Replacements in a minibinder against a bacterial DUF1232 protein

Target sequence: MSDLKIFHLGKRDKLRYLKLIEKINPKHKDEIVLVLGEKIQDILKEENITSIEIELINEMARFVKIFESFKNLPENIVKKILFAMSYFIDNEDEIPDIVPKYGYLDDIVVVRWIVTEINKELPEIGVA

Starting binder sequence: GESEKEIVRRAIRRARNILRAFLKAARWAIKKMRKNGSEDEEKRREIVRQIVGIAFEFLIELMDIIKQLLRRRQ

Here is the predicted structure of the unmutated complex.
């Protein structure tokens, strides 16, 4: 069992991310989902797709299903989902990863945190 | 006989190809909406959302199959 919980989402990071979430314009939802699809297609081209990447793709697709299934989501929930999607979209080339099997470790931590926040407010959705 | 690794690889390729086709259709529909004016834009956006939703539903199913196959290490 690895002790590599090195990416730790501290209180300062969470506060910073919450401020970014508040600034998200939910009118960009449709475009973000299309860009998300393009990002997923790029990952699926990889020769050695990892189980972490499979899990992240599955989580992202379930977020899209939630948008389709619940047309009246509270705006703050929509913004949290859009933040998780944008974080996943932005991950690949802006920060070069040296070890491919660890390339999405911070993404899974952020996504899990967002799921926890959503479940606190609306447990009936069950994002993950 | 085809191994589980080959099955996984084929499922990934199928997911990629289906997603590509649906995303192309969605972007083409967006271009046509802008060219024809804005009075039906919300209706066209809803159609695009449905196209994308079908693609992602299929993606969920394929990812679930891959996860199941990876769980069967035996």
């Amino acid at each position: 069992m690895s002790d590599l919980k090195i990416f730790h989402l501290g209180k300062r990071d969470k506060l910073r991310y919450l401020k970014l979430i508040e600034k998200i314009n939910p009118k960009h939802k449709d475009e973000i989902v299309l860009v998300l699809g393009e990002k997923i297609q790029d990952i699926l081209k990889e020769e050695n797709i990892t189980s972490i990447e499979i899990e992240l793709i599955n989580e992202m697709a379930r977020f899209v299903k939630i948008f389709e299934s619940f047309k009246n989501l509270p705006e703050n929930i929509v913004k949290k989902i859009l933040f998780a999607m944008s974080y996943f979209i932005d991950n690949e080339d802006e920060i070069p990863d040296i070890v491919p099997k660890y390339g999405y470790l911070d993404d899974i931590v952020v996504v899990r945190w967002i799921v926890t926040e959503i479940n606190k407010e609306l447990p009936e959705i069950g994002v993950a | 006989g085809e191994s589980e690794k080959e099955i996984v690889r084929r499922a990934i390729r199928r997911a990629r190809n289906i997603l590509r086709a649906f995303l192309k259709a969605a972007r083409w529909a967006i271009k046509k909406m802008r060219k024809n004016g804005s009075e039906d834009e919300e209706k066209r956006r809803e159609i695009v959302r449905q196209i994308v939703g079908i693609a992602f539903e299929f993606l969920i199913e394929l990812m679930d199959i891959i996860k199941q196959l990876l769980r069967r290490r035996q």

The target was a bacterial DUF1232 domain-containing protein, and the binder had 74 residues. The site was mostly helical, with a nonpolar centre formed by target G37, I40, L44, I54, I57, A61 and V64. Around it lay the target's acidic D30, E31, E38 and E55 and its basic R62 and K65. Every structure and binding outcome described here came from computation rather than measurement.

The binder's first helix laid L19 and L23 over target G37, while its second brought F56, L59, I60 and M63 against the rest of the centre. Each mutant was made from, and compared with, the template, meaning the best design up to that point.

The first mutant combined I60G and M63D, which lowered predicted binding sharply. Binder I60 had rested on target A61, R62 and K65, and binder M63 on target I54, I57 and N58. The mutant could not be placed reliably on the target. Glycine removes a side chain and tends to weaken a helix, while aspartate is costly to bury among isoleucines, so either replacement could have been responsible.

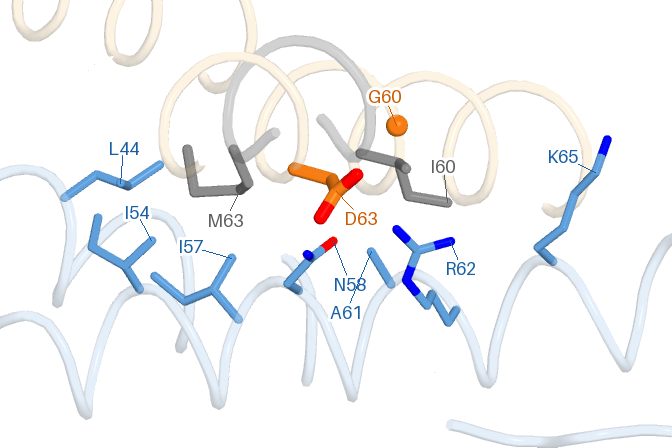
M63D and I60G laid onto the template's pose near target I54, I57, A61 and R62, with old side chains gray, new ones orange and target residues blue. Throughout, dashed lines are the polar contacts of just the one model drawn; the text follows the consensus of the predictions, so the two can differ.

When R27H and R49K were introduced, the prediction was looser binding. Binder R27 had formed salt bridges with target E31 and E38 and touched L34, whereas histidine offered only a hydrogen bond to E38. Lysine at binder position 49 kept the salt bridge to target D30 but not the packing. Weaker pairing with this acidic edge was a plausible cause, though neither replacement was tested alone.

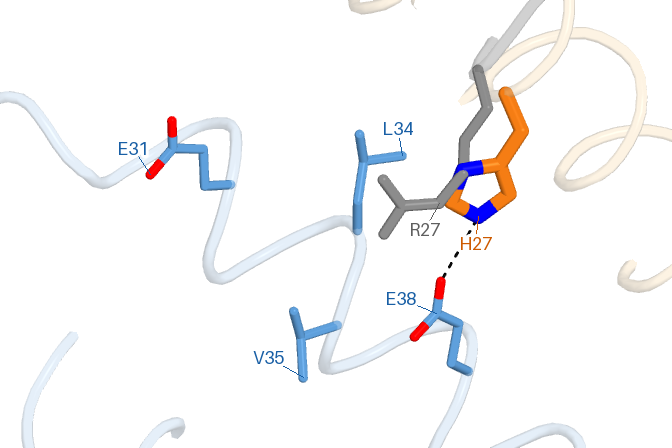
R27H beside target E31, L34 and E38.

Modelled binding after R49H and E57S remained comparable, and the template was kept. Binder H49 gave up the salt bridge to target D30 and lay against target E68, while binder S57 met target K65 with a hydrogen bond in place of a salt bridge. The new contacts may have offset these losses and others at binder R27 and F56.

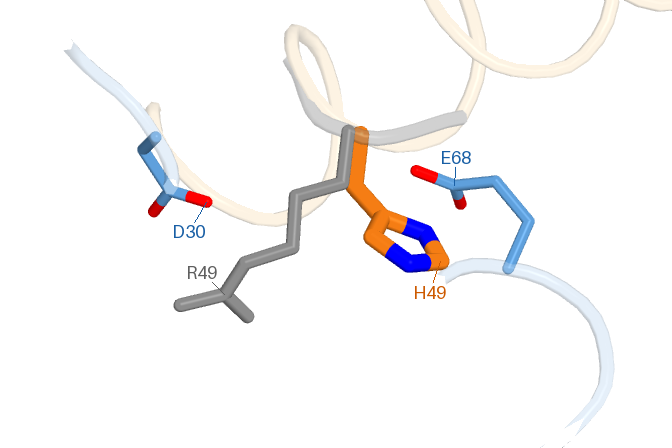
R49H with target D30 and E68.

The K67R mutant's predicted affinity stayed about level with the template's, and it was not adopted. Like lysine, arginine touched target I54 and paired with E55. It added a hydrogen bond to target N58 but brought its positive charge near target R62, so gain and repulsion may have cancelled.

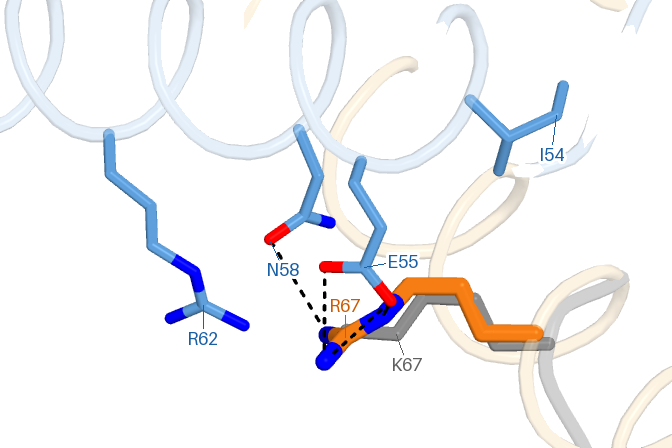
K67R among target I54, E55, N58 and R62.

The L23N and R49H pair seemed to hurt badly in the prediction, leaving no dependable bound arrangement. Binder L23 had covered target G37 and E38, and binder R49 had paired with target D30. A glycine leaves exposed helix surface that leucine covers well and polar asparagine poorly. Since R49H had been tolerated alongside E57S, L23N was the likelier cause, although it was not isolated.

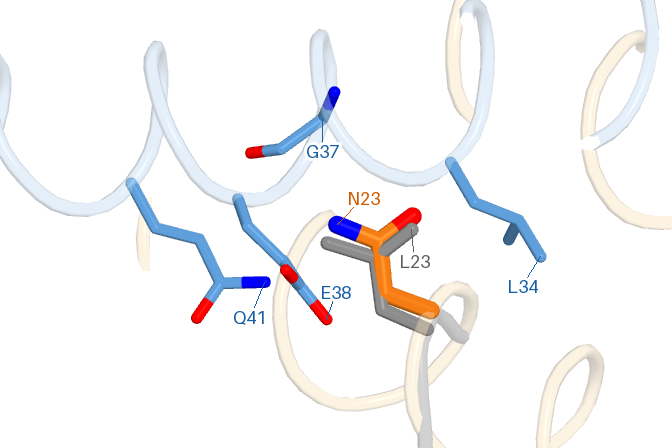
L23N near target L34, G37, E38 and Q41.

Here L19M with F56A raised predicted binding, and this mutant became the template. Binder M19 kept leucine's contacts with target G37, I40 and Q41 and also reached L44. Binder A56 held on to target A61 and V64 but gave up the ring's contacts with L36, G37 and I40. Elsewhere, binder A15 met target L44, and binder R45 took over from R27 in pairing with target E31. A flexible methionine and the removal of a bulky ring may have let the helices settle differently, but the credit belonged to the pair.

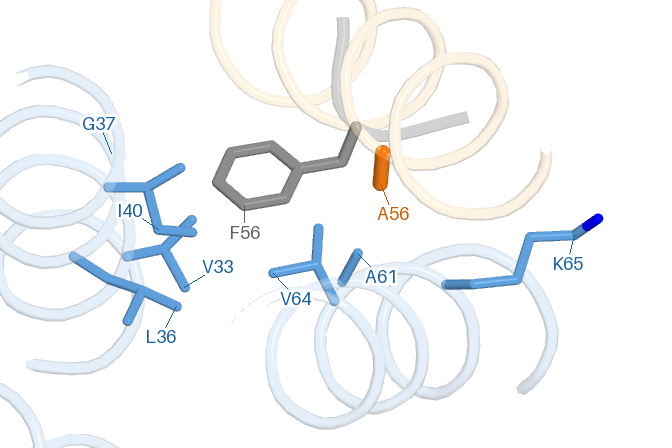
F56A facing target L36, G37, I40, A61 and V64.

With I60T introduced, much looser binding was predicted. Binder I60 had lain against target A61, R62 and K65, and with threonine no convincing complex emerged. Threonine branches like isoleucine but is smaller and carries a hydroxyl, so it probably made a poor partner for alanine and the hydrocarbon stems of arginine and lysine.

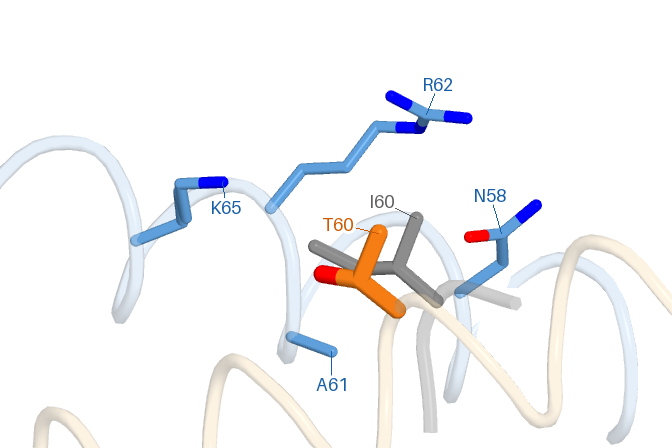
I60T laid onto the template's pose beside target A61, R62 and K65.

Computed binding after R49Q deteriorated greatly. Binder R49 had formed a salt bridge with target D30, despite the like charge of target K29 nearby. Glutamine only grazed target K29, E68 and K71, and the bridge from binder R45 to target E31 also disappeared. Lost charge pairing may have mattered in this template, though the earlier tolerance of R49H with E57S argued against a strict need for arginine.

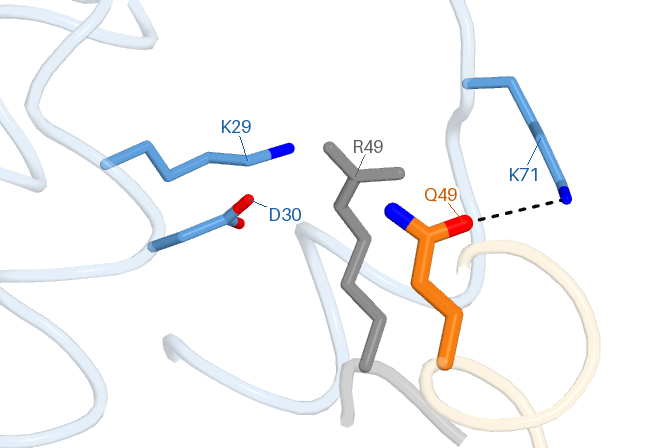
R49Q with target K29, D30 and K71.

The A15M mutant's expected affinity sank far below the template's. Binder A15 had sat against target L44, and the mutant had no trustworthy placement. A spot that alanine's methyl group could reach probably left too little room for methionine.

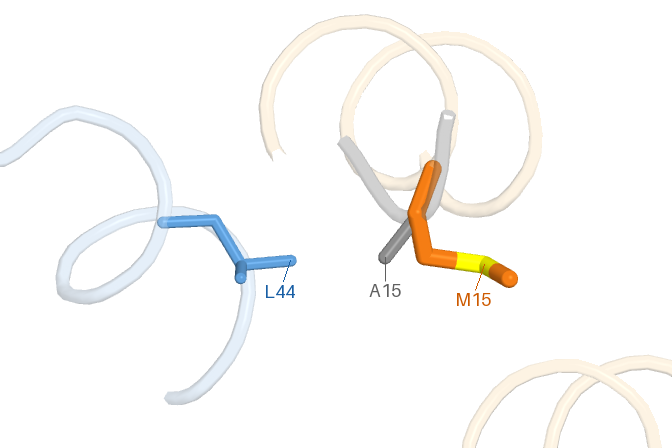
A15M next to target L44.

Together, R45D and L70I seemed to hurt modelled binding severely. Binder R45 had bridged to target D30 and E31, whereas aspartate put a negative charge beside D30, and binder R49 lost its bridge too. Binder L70 had rested on target S51, but isoleucine merely brushed target I54. Repulsion was an appealing explanation, but its share could not be separated from the altered packing.

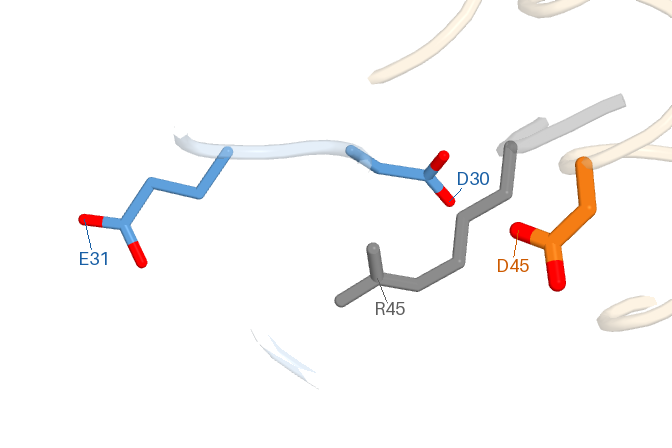
R45D beside target D30 and E31.

Here E57D lowered predicted binding. Both glutamate and aspartate lay against target K65 and formed a salt bridge with it, so the contacts did not explain the result. Aspartate's weaker tendency to form helices may have contributed.

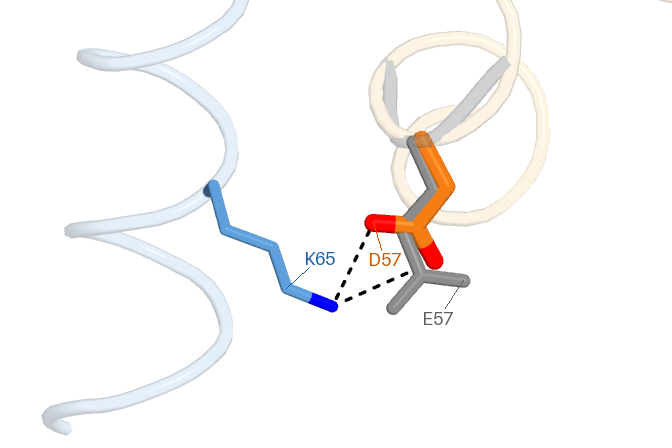
E57D next to target K65.

Introducing M33Q gave tighter predicted binding, and it joined L19M and F56A in the template. Binder M33, in a loop, had made no lasting target contact, and glutamine only skimmed target D30. The larger differences lay elsewhere: binder F22 now pressed against target V33, G37 and V64, and binder R49 was no longer close to target K29. The bridge from binder R45 to target E31 was lost, as was the contact of binder V48 with target L34. The benefit was probably indirect, through a shift that seated F22.

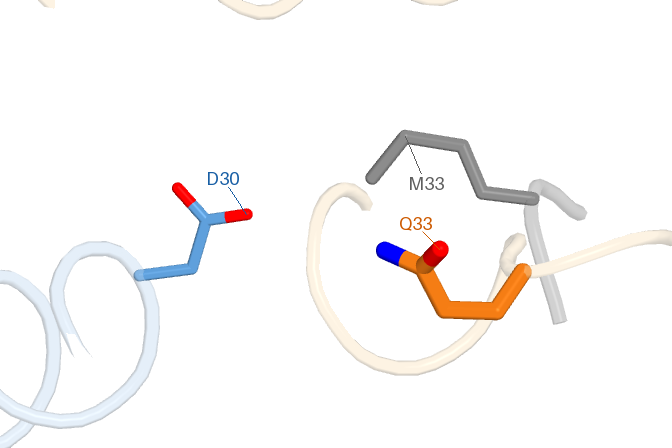
M33Q near target D30, with the earlier binder laid onto the mutant's pose.

Predicted binding after M63L deteriorated steeply, and no reliable complex was found. Binder M63 had fitted against target I54, I57 and N58. Leucine is also nonpolar, but it is branched and shorter, which suggested that this spot depended on methionine's reach and flexibility.

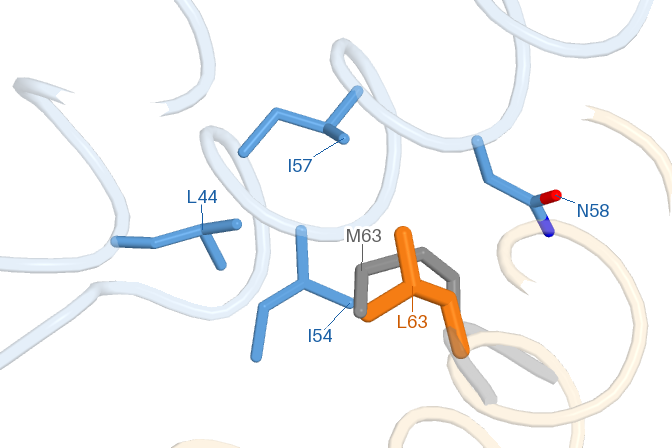
M63L among target L44, I54, I57 and N58.

The computed affinity of the I30R and G53S mutant fell far below the template's. Binder I30 had touched target D30, E31 and L34; arginine kept L34 and formed a salt bridge with E31. Binder G53 had scarcely met the target, whereas serine hydrogen-bonded to target K65 and leaned on E68. Binder F22, however, lost target V33, G37 and V64, so the polar gains apparently came at the cost of central packing.

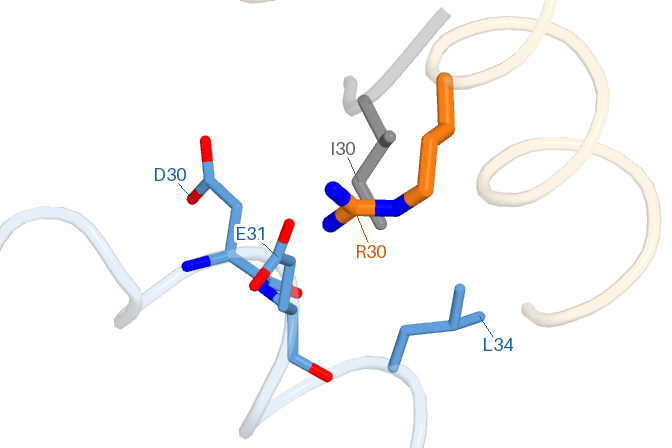
I30R beside target D30, E31 and L34.

On its own, G53S seemed to hurt predicted binding greatly, so it did not need I30R to do damage. Serine again engaged target K65 and E68. Despite some new packing nearby, binder F22 lost target V33 and V64, and binder A26 lost target L34. Glycine may have allowed a close approach that even a small side chain disturbed.

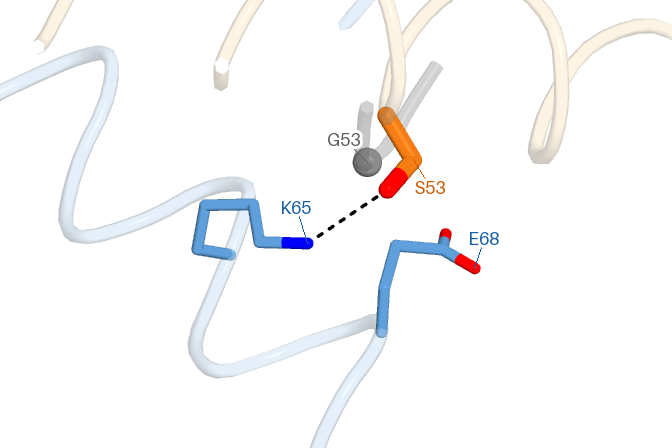
G53S with target K65 and E68.

Here A56S lowered modelled binding by a wide margin. Serine touched target A61 and V64 just as alanine had, but binder F22 lost V64. The starting design had accommodated phenylalanine at this position, so a hydroxyl in nonpolar surroundings was a likelier problem than size alone.

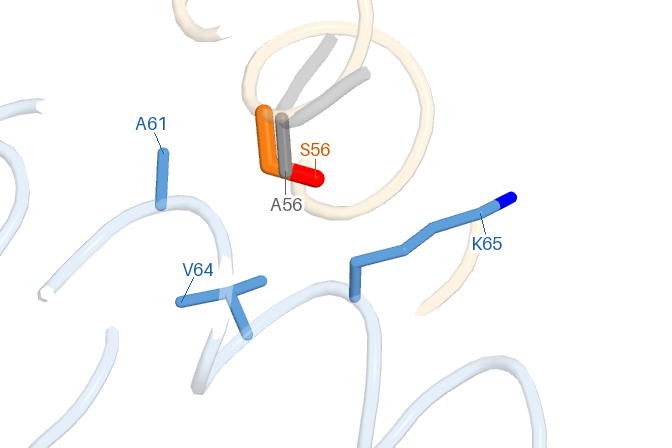
A56S facing target A61, V64 and K65.

When E57D and K67Q were introduced, far looser binding was predicted. Binder D57 added a salt bridge to its contact with target K65. Binder Q67 stayed on target I54 and exchanged packing against N58 for a hydrogen bond. Meanwhile, binder F22 lost target V64, and binder A26 and R27 lost target L34, which may have outweighed the polar gains. E57D had been unfavorable in an earlier template, but the part played by K67Q remained unknown.

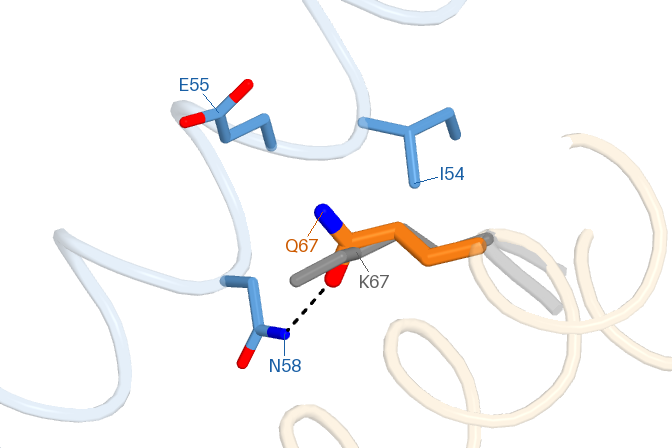
K67Q near target I54, E55 and N58.

The best design overall carried L19M, M33Q and F56A. It was predicted to bind far better than the start, with a confidently modelled interface.

Final binder sequence: GESEKEIVRRAIRRARNIMRAFLKAARWAIKKQRKNGSEDEEKRREIVRQIVGIAAEFLIELMDIIKQLLRRRQ

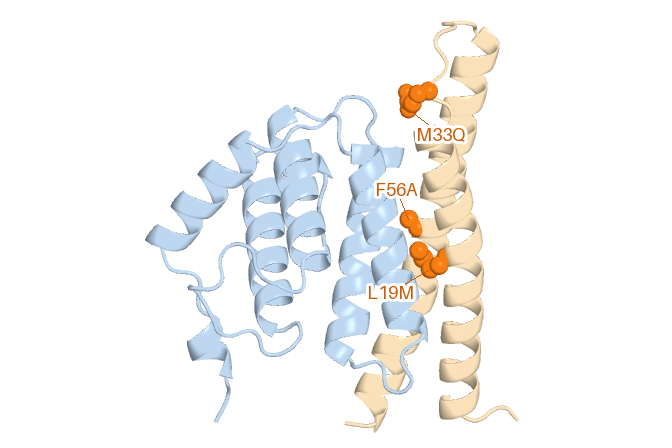
The whole final complex, with the target pale blue, the binder pale orange and side chains that differ from the start as orange spheres.

For this target, the predictions favored closely fitted nonpolar packing. On the binder's first helix, that meant M19 and L23 over target G37, F22 against target V33, G37 and V64, and a small alanine at 15 beside target L44. On the second, it meant glycine at 53, alanine at 56 (favored together with M19), L59 and I60 around target A61, and a flexible methionine at 63 against target I54 and I57. Glutamine at loop position 33 appeared to support this fit. Charged contacts bordered it, with binder D64 pairing with target R62 and binder E46 with target K71.

The predictions disfavored polar side chains at binder positions 56 and 60, added bulk at 15 and 53, leucine at 63 and aspartate at 57. They also suggested caution in replacing the binder's arginines near the acidic target D30, E31 and E38, although their salt bridges did not persist in the final model. New hydrogen bonds and salt bridges were a poor trade whenever binder F22 lost its packing.